Mutational analysis of a minibinder against a bacterial BFN domain-containing protein

The target was a bacterial BFN domain-containing protein with the sequence: MSETKLLEVSVQGIALDHDRSHPVVLLKTLEDEEVLPIWIGTAEATAIFTVLAGRSFERPMTHDLLKIIIDVLGARVGRIEITGIQNDTYFARIILNRGEDVFYIDARPSDSIALALRAEAPLFIDKELFDKYKRRVNLGEGEDDIDDGLDDFESNDFDEFEF

The starting binder, of 81 residues, had the sequence: QFDSSLIILYAPDKSKEENLIYFVLFEAILFDMSEEELEELLEEVMEELGDEELEEAAKEVRKIYKRVMKARERRERRERR

Here is the predicted structure of the unmutated complex.
């Protein structure tokens, strides 16, 4: 029976899939150039992006409240593990520590990541899962630049007749 | 294989201030804000940051916003036909 192996990951990026305008979190290991994309919801992406960018809102977010509740109860977020996929849905678990007690809480990867970033807890993924679903992300640099050039000529050409 | 291109909004190699400017882009696209609303939010964030060097990031954000919203509008028109 094979042993489960975990790889530590970090958030390489937050992106948009512009065809559908859906947020995507990109996870990367230290040694692999490929990333694992996970499509997530708008609220979860906002929660993740807010922490990564260091933006302070006057309105507390749900994941801030989760962190506060964990702290008040005397627990710590020890780590997050992304453990599998079923029906195109990824699963994660949050590992909490309180003294010598360890708690395992099933959660969505998006919520787990948002919480982990607030708690400064490490993120892990099952190695076989990462290796199976990782991909090279194309930034779409070349052809989008050409379209941008076309947009430039549509501004008021008559008003800008210096040439 | 990933068929659609991604628009990177957050990256760890951007400064914190640049990532905040791109956060404005994120909000503008995901909440379907108008160009006027985008400009108001950009102005507010840049005033809070107090860093004139962020004008290049703001220029890039406006460019990406126009590209994304134009592509979204063309897609929506095709789906209606």
């Amino acid at each position: 029976m094979s042993e489960t192996k975990l790889l530590e990951v970090s958030v390489q990026g937050i992106a948009l899939d512009h065809d559908r305008s859906h947020p995507v979190v990109l996870l990367k290991t230290l040694e692999d150039e490929e990333v694992l994309p996970i499509w997530i919801g708008t609220a979860e992406a906002t929660a993740i992006f807010t922490v990564l960018a260091g933006r302070s809102f006057e309105r507390p977010m749900t994941h801030d409240l989760l962190k506060i509740i964990i702290d008040v109860l005397g627990a710590r977020v020890g780590r997050i593990e992304i453990t599998g996929i079923q029906n195109d849905t990824y699963f994660a678990r949050i590992i909490l520590n309180r003294g010598e007690d360890v708690f395992y809480i099933d959660a969505r990867p998006s919520d787990s990541i948002a919480l982990a970033l607030r708690a400064e807890a490490p993120l892990f993924i099952d190695k076989e899962l990462f290796d199976k679903y990782k991909r090279r992300v194309n930034l779409g640099e070349g052809e989008d630049d050409i379209d941008d050039g076309l947009d430039d000529f549509e501004s008021n050409d008559f008003d800008e007749f210096e040439f | 294989q990933f068929d659609s291109s991604l628009i990177i909004l957050y990256a760890p190699d951007k400064s914190k201030e640049e990532n905040l400017i791109y956060f404005v882009l994120f909000e503008a696209i995901l909440f379907d804000m108008s160009e006027e609303e985008l400009e108001e939010l950009l102005e507010e964030v840049m005033e809070e940051l107090g860093d004139e060097e962020l004008e290049e990031a703001a220029k890039e954000v406006r460019k990406i916003y126009k590209r994304v919203m134009k592509a979204r509008e063309r897609r929506e028109r095709r789906e209606r036909r």

The site comprised a target strand running from Val11 to Asp17 and a neighbouring helical surface that included Thr42, Ala45, Thr46, Phe49 and Ala53. The binder's strand paired with the target's through backbone hydrogen bonds to Ile14 and Leu16, its first helix lay against the helical surface, and its third helix made polar contacts at the periphery. All structures and effects described here came from computational prediction, and none was measured. Each design was made from, and compared with, the best one so far, termed the template.

The first design carried Tyr22Asn/Phe26Tyr, both in the binder's first helix. Tyr22 had only grazed the target's Phe49, whereas Phe26 had packed against its Ala45, Thr46 and Phe49. Predicted affinity decreased. The binder shifted, and Tyr26 kept that packing while adding hydrogen bonds to the target's Thr42 and Thr46; Asn22 still grazed Phe49. The new bonds may not have repaid the cost of burying a hydroxyl, although the loss of the ring at position 22 could also have been responsible.

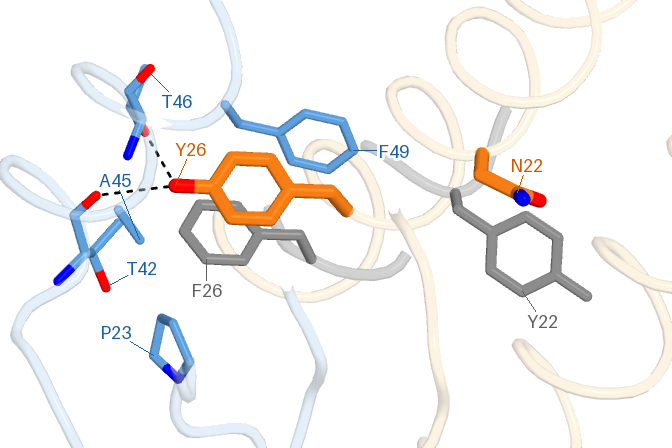
Tyr22Asn/Phe26Tyr near the target's Thr42, Ala45, Thr46 and Phe49, with old side chains in gray, new ones in orange and target residues in blue. These views use one predicted model apiece and draw its polar contacts as dashes; the discussion ignores those that don't recur across predictions.

Ala11Arg altered the loop following the binder's strand, where alanine had lightly touched the target's Gln12. Computed binding went up, and this design became the template. Arg11 only brushed the target's Gln12 and Leu139, but the pose changed: the binder's Tyr10 now packed on the target's Val11 and its Phe26 on the target's Leu16, while some peripheral contacts were lost. The benefit may have come from this reseating, since the arginine's own contacts explained little.

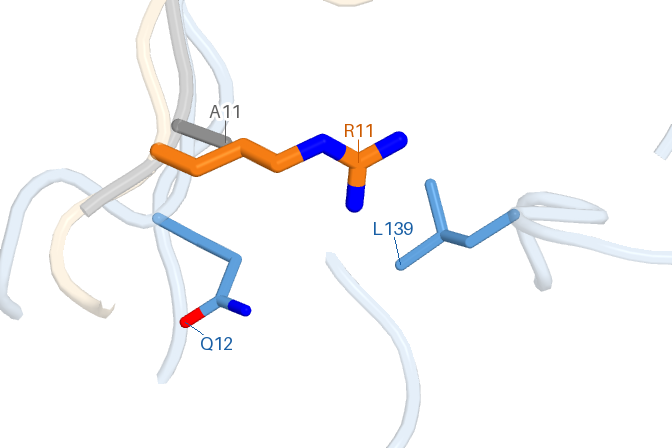
Ala11Arg beside the target's Gln12 and Leu139.

In Asp3Gly/Glu27Leu, the N-terminal Asp3 had made no stable contact, and Glu27, in the first helix, had skimmed the target's Thr46. The design came out behind in the prediction. Gly3 remained free of the target, while Leu27 and the binder's Phe23 both gained packing on the target's Phe57. These added contacts did not explain the decline, which could not be assigned to either mutation.

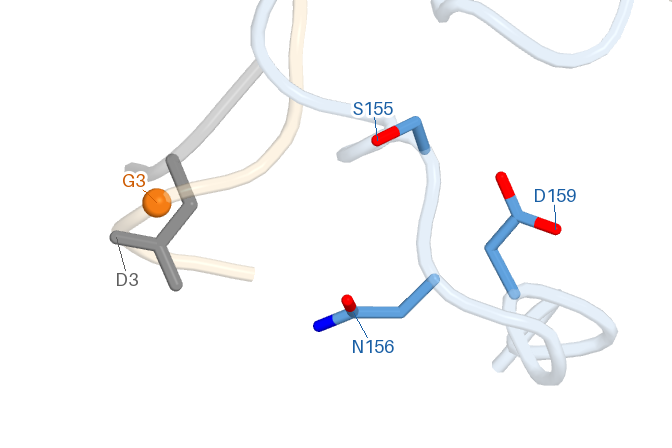
Asp3Gly with the target's Ser155, Asn156 and Asp159.

Phe26Thr replaced the ring that now rested on the target's Leu16, Ala45, Thr46 and Phe49. The result was a far poorer predicted binder. Threonine reached only Phe49, and in the shifted pose the binder's Leu9 lost its own contact with that residue. A small, polar side chain presumably could not fill the space between the target's strand and helix, and its β-branching is also unfavourable in a helix.

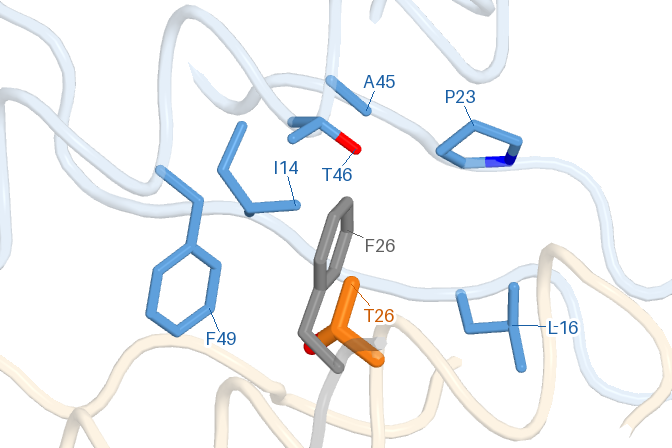
Phe26Thr among the target's Leu16, Ala45, Thr46 and Phe49.

Ile29Leu changed a first-helix residue that packed on the target's Leu16. Predicted affinity was essentially unchanged, and the template was retained. Leucine made the same contact, although the binder moved and its Leu30 lost touch with the target's Leu16. Either aliphatic isomer appeared adequate here.

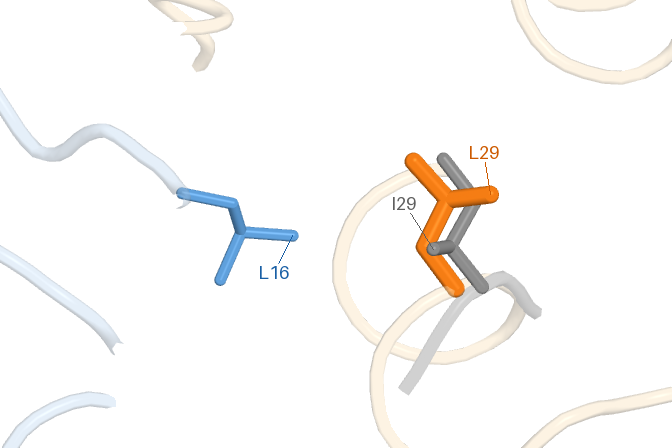
Ile29Leu and the target's Leu16, with the template superposed on the new pose.

The next design was Phe2Tyr/Tyr10Gln. Phe2 had packed on the target's Trp39, and Tyr10, in the binder's strand, had covered the target's Val11, Gly13, Ile14, Phe49 and Leu52 while hydrogen-bonding to Ile14 through its backbone. Computed binding went down sharply. Tyr2 held no stable contact, and Gln10 kept the backbone bond but packed only on Phe49 and Leu52. Strand pairing thus survived, and the loss of a broad aromatic surface was a plausible cause, though the two mutations were not tested separately.

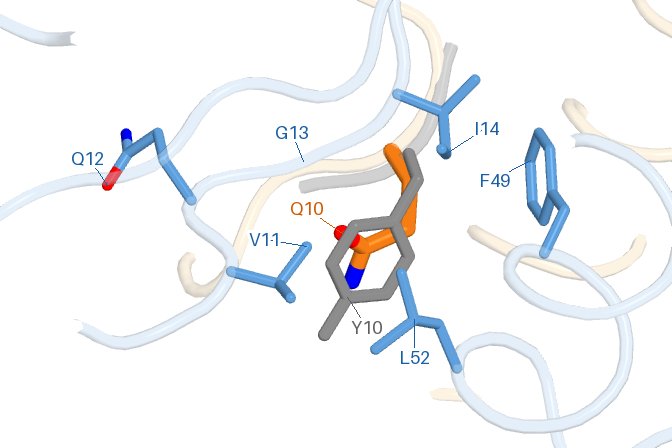
Tyr10Gln with the target's Val11, Gly13, Ile14, Phe49 and Leu52.

Ile29Glu/Arg72Glu introduced acids at the binder's Ile29, which lay on the target's Leu16, and at Arg72 in the third helix, which had no steady partner in this template. This design came out far behind in the prediction. Both glutamates formed salt bridges with the target's Arg20, and Glu29 still touched Leu16. The pose shifted, however, and the binder's Tyr10 and Leu30 each lost packing. A charge beside the hydrophobic core may have cost more than the ion pairs returned, but a contribution from position 72 could not be excluded.

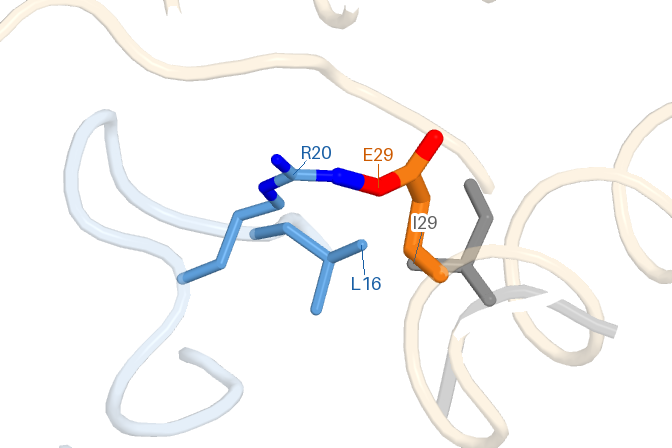
Ile29Glu beside the target's Leu16 and Arg20.

Phe31Leu removed a ring late in the first helix that had packed on the target's Thr42. Computed binding stayed about level, and the mutation was not kept. Leu31 had no stable contact, suggesting that the original one contributed little.

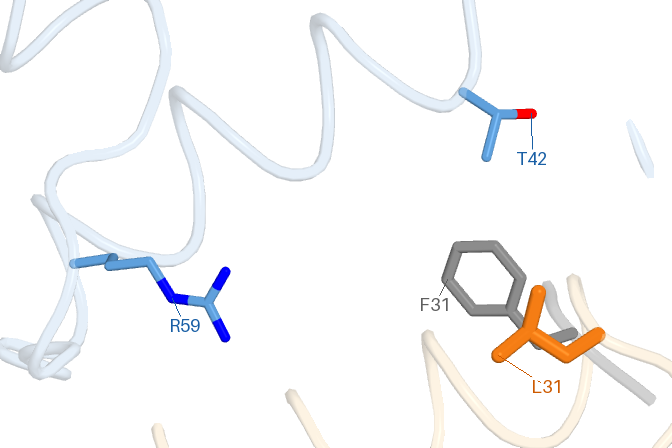
Phe31Leu with the target's Thr42 and Arg59.

Ile29Trp placed a much larger residue where the binder's isoleucine met the target's Leu16. Predicted affinity decreased. Tryptophan also reached the target's Ser21, His22, Pro23 and Thr42, but the binder shifted and lost contacts made by its Tyr10, Phe23 and Leu30. The indole probably gained its contacts by displacing packing that was worth more.

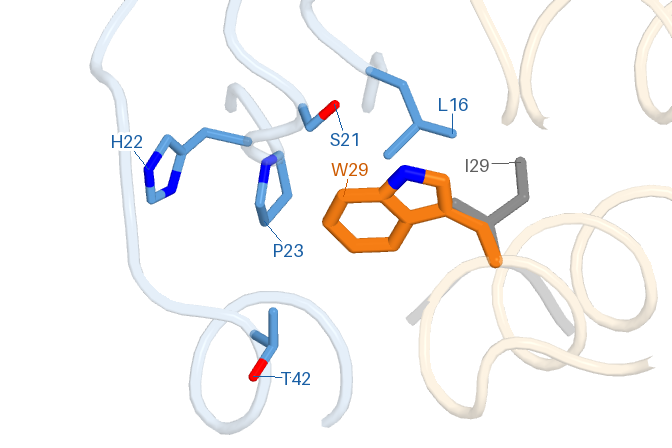
Ile29Trp among the target's Leu16, Ser21, His22, Pro23 and Thr42, with the template superposed on the new pose.

Phe31Met/Arg75Ser changed the binder residue lying on the target's Thr42, together with a third-helix arginine that grazed the target's Asp19. The design was neither ahead nor behind in the prediction. The pose moved and neither new side chain held a contact, so both original interactions appeared dispensable.

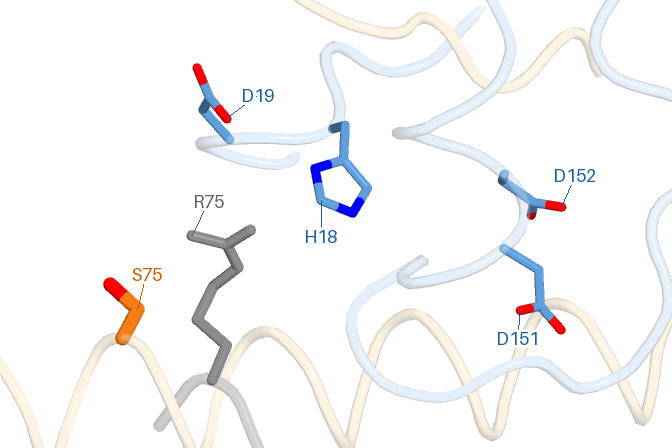
Arg75Ser near the target's His18 and Asp19.

Ser5Glu/Phe31Asn paired another substitution of the Thr42-facing ring with one just before the binder's strand, where Ser5 packed on the target's His18 and shared a backbone hydrogen bond with it. Predicted affinity remained about the same. Glu5 preserved both interactions in a shifted pose, and Asn31 made none. Position 31 thus seemed to tolerate even a small polar residue.

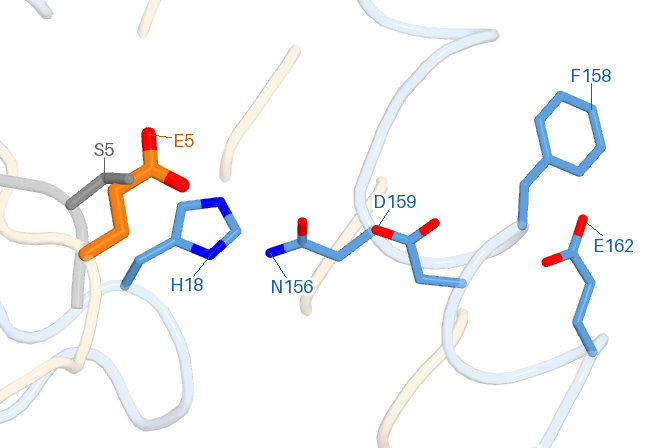
Ser5Glu with the target's His18, Asn156, Phe158, Asp159 and Glu162.

Ser5Gly/Asp13Glu altered the loops on both sides of the binder's strand, replacing the serine against the target's His18 and an aspartate with no stable contact. This was a better predicted binder, and it became the template. Gly5 kept the backbone bond without the packing, and Glu13 brushed the target's Gln12 and Leu139. In the adjusted pose, the binder's Lys16 packed on the target's Ala53, and its Arg75 hydrogen-bonded to the backbone of the target's Asp19. Glycine's flexibility or glutamate's reach may have eased this fit, but neither mutation was isolated.

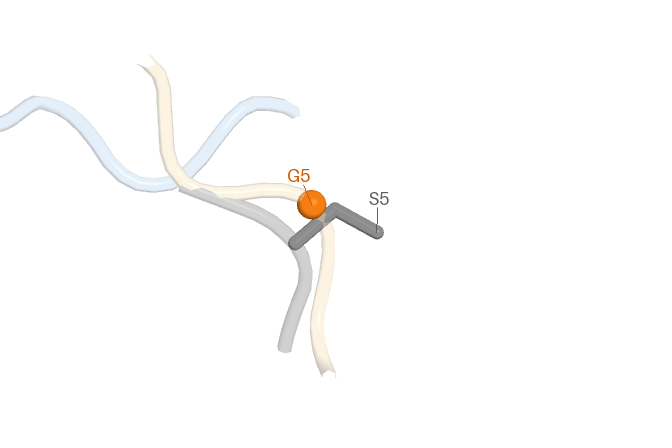
Ser5Gly, with the previous template superposed on the new pose and no target residue close enough to be drawn.

Ile8Leu changed a binder strand residue in light contact with the target's Ile14, Ala15, Leu26, Val137 and Asn138. Computed binding went down. Leu8 packed on the target's Gly13 and Leu139, but the binder's Phe23 and Leu30 lost contact with the target's Thr50 and Ser21, respectively. Isoleucine's β-branched side chain favours strand geometry and may have supported the paired strand better.

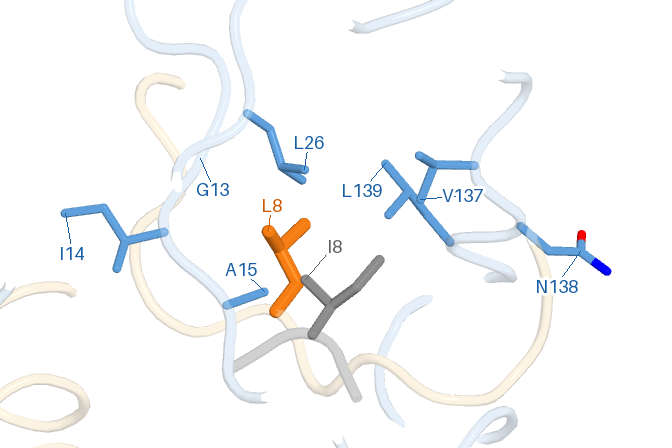
Ile8Leu among the target's Gly13, Ile14, Ala15, Leu26, Val137 and Leu139.

Ala71Arg lengthened a third-helix residue that had no steady contact with the target. The prediction showed no appreciable change, and the template stood. Arg71 packed on the target's His18 and formed a salt bridge with its Asp148, while the binder's Leu30 lost the target's Ser21. A peripheral ion pair competes with water, which may explain the lack of net gain.

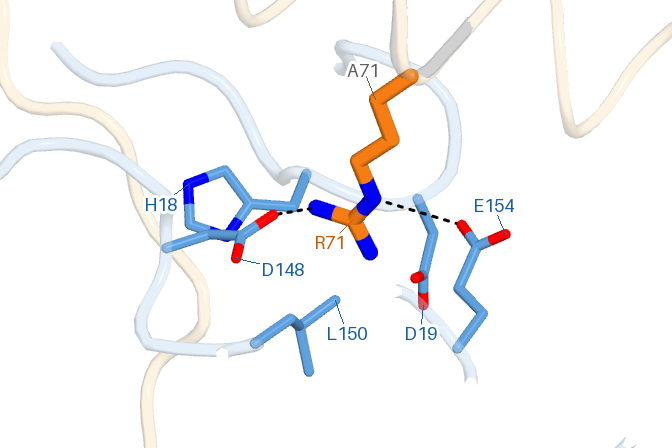
Ala71Arg with the target's His18, Asp19 and Asp148, the template being superposed on the new pose.

In Asn19Asp/Glu73Arg, the binder's Asn19, in the first helix, had lain just in reach of the target's Phe49 and Ala53, and Glu73, in the third, had made no stable contact. Predicted affinity decreased steeply. The complex could not be modelled with confidence, so no new contacts could be assigned. A carboxylate near that nonpolar surface might have been unfavourable, as might the charge reversal at position 73, but both explanations were speculative.

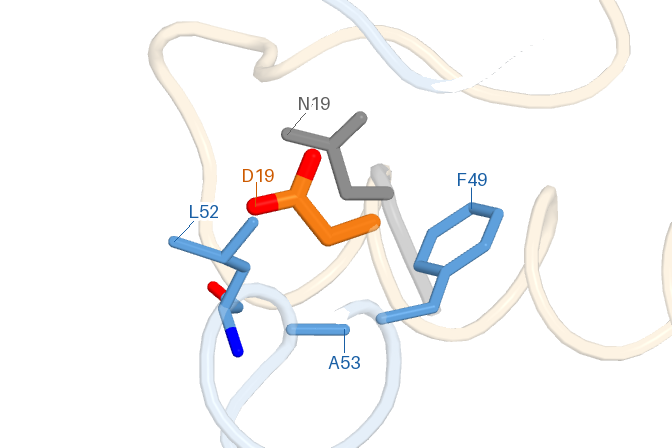
Asn19Asp near the target's Phe49, Leu52 and Ala53, with the variant superposed on the template's pose.

Leu41Asp lay in the binder's second helix, at a position with no steady target contact. The design was a comparable predicted binder and was not adopted. Asp41 likewise stayed clear of the target, consistent with a position outside the interface.

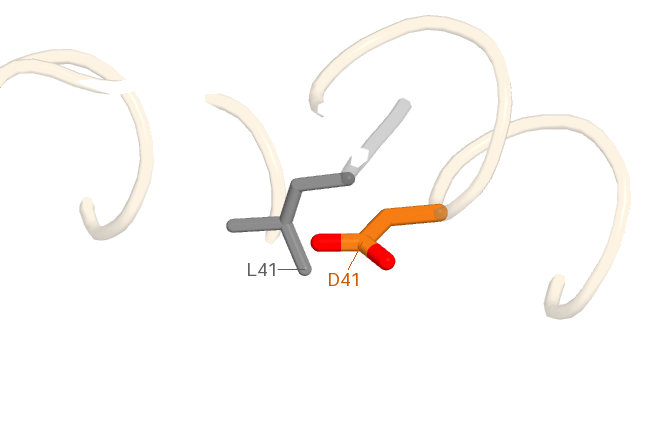
Leu41Asp, with no target residue close enough to be drawn.

Gln1Ser/Arg11Ala shortened the binder's first residue, which grazed the target's Arg136, and restored alanine where Arg11 brushed the target's Gln12, Leu139 and Gly140. The design came out behind in the prediction. Ser1 made no stable contact, and Ala11 grazed only Gln12. The binder's Glu13 gained a hydrogen bond to the target's Gln12, but its Lys16 lost the target's Ala53 and its Phe26 the target's Leu16. That last contact had first appeared with Ala11Arg, supporting an indirect role for the arginine, although Gln1Ser may have contributed.

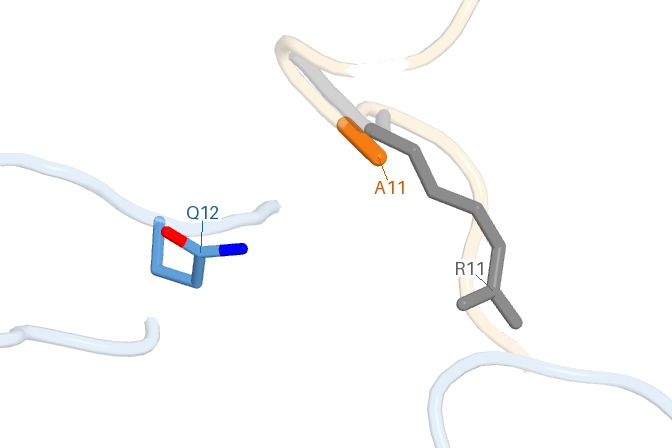
Arg11Ala beside the target's Gln12, with the template superposed on the new pose.

The best design overall carried Ser5Gly/Ala11Arg/Asp13Glu. It was a far better predicted binder than the starting design, with a confidently modelled interface, and had the sequence: QFDSGLIILYRPEKSKEENLIYFVLFEAILFDMSEEELEELLEEVMEELGDEELEEAAKEVRKIYKRVMKARERRERRERR

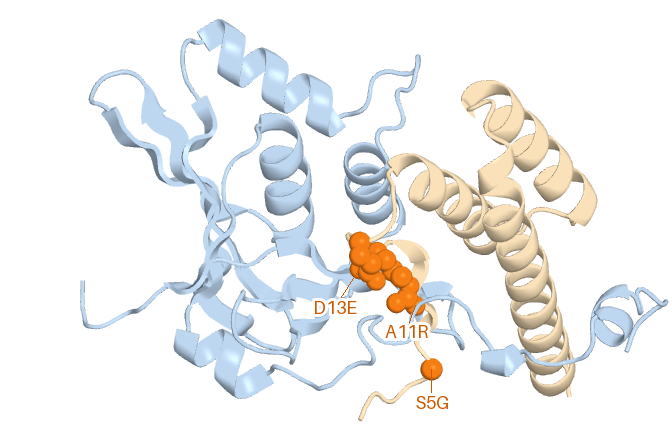
The final complex, with the target in pale blue, the binder in pale orange and side chains that differ from the start as orange spheres.

Taken together, the predictions favoured a binder strand paired with the target's Ile14 and Leu16, flanked by hydrophobic packing around the target's Phe49. On the binder, they favoured phenylalanine at position 26, isoleucine over leucine at 8, a medium-sized aliphatic residue at 29 and, on the evidence of a double mutant, the aromatic tyrosine at 10. Leu9, Phe23 and Leu30 completed the modelled core but were never varied. Both improvements came from the loops around the strand, through arginine at 11 and the combination of glycine at 5 with glutamate at 13, whereas positions 31, 41, 71 and 75 tolerated the changes tried. The predictions argued against shrinking the core aromatics, enlarging position 29 to tryptophan and, less certainly, placing a hydroxyl at 26 or an acid at 19 or 29. Added salt bridges and hydrogen bonds did not by themselves raise computed binding, which appeared to depend more on keeping the hydrophobic core well seated.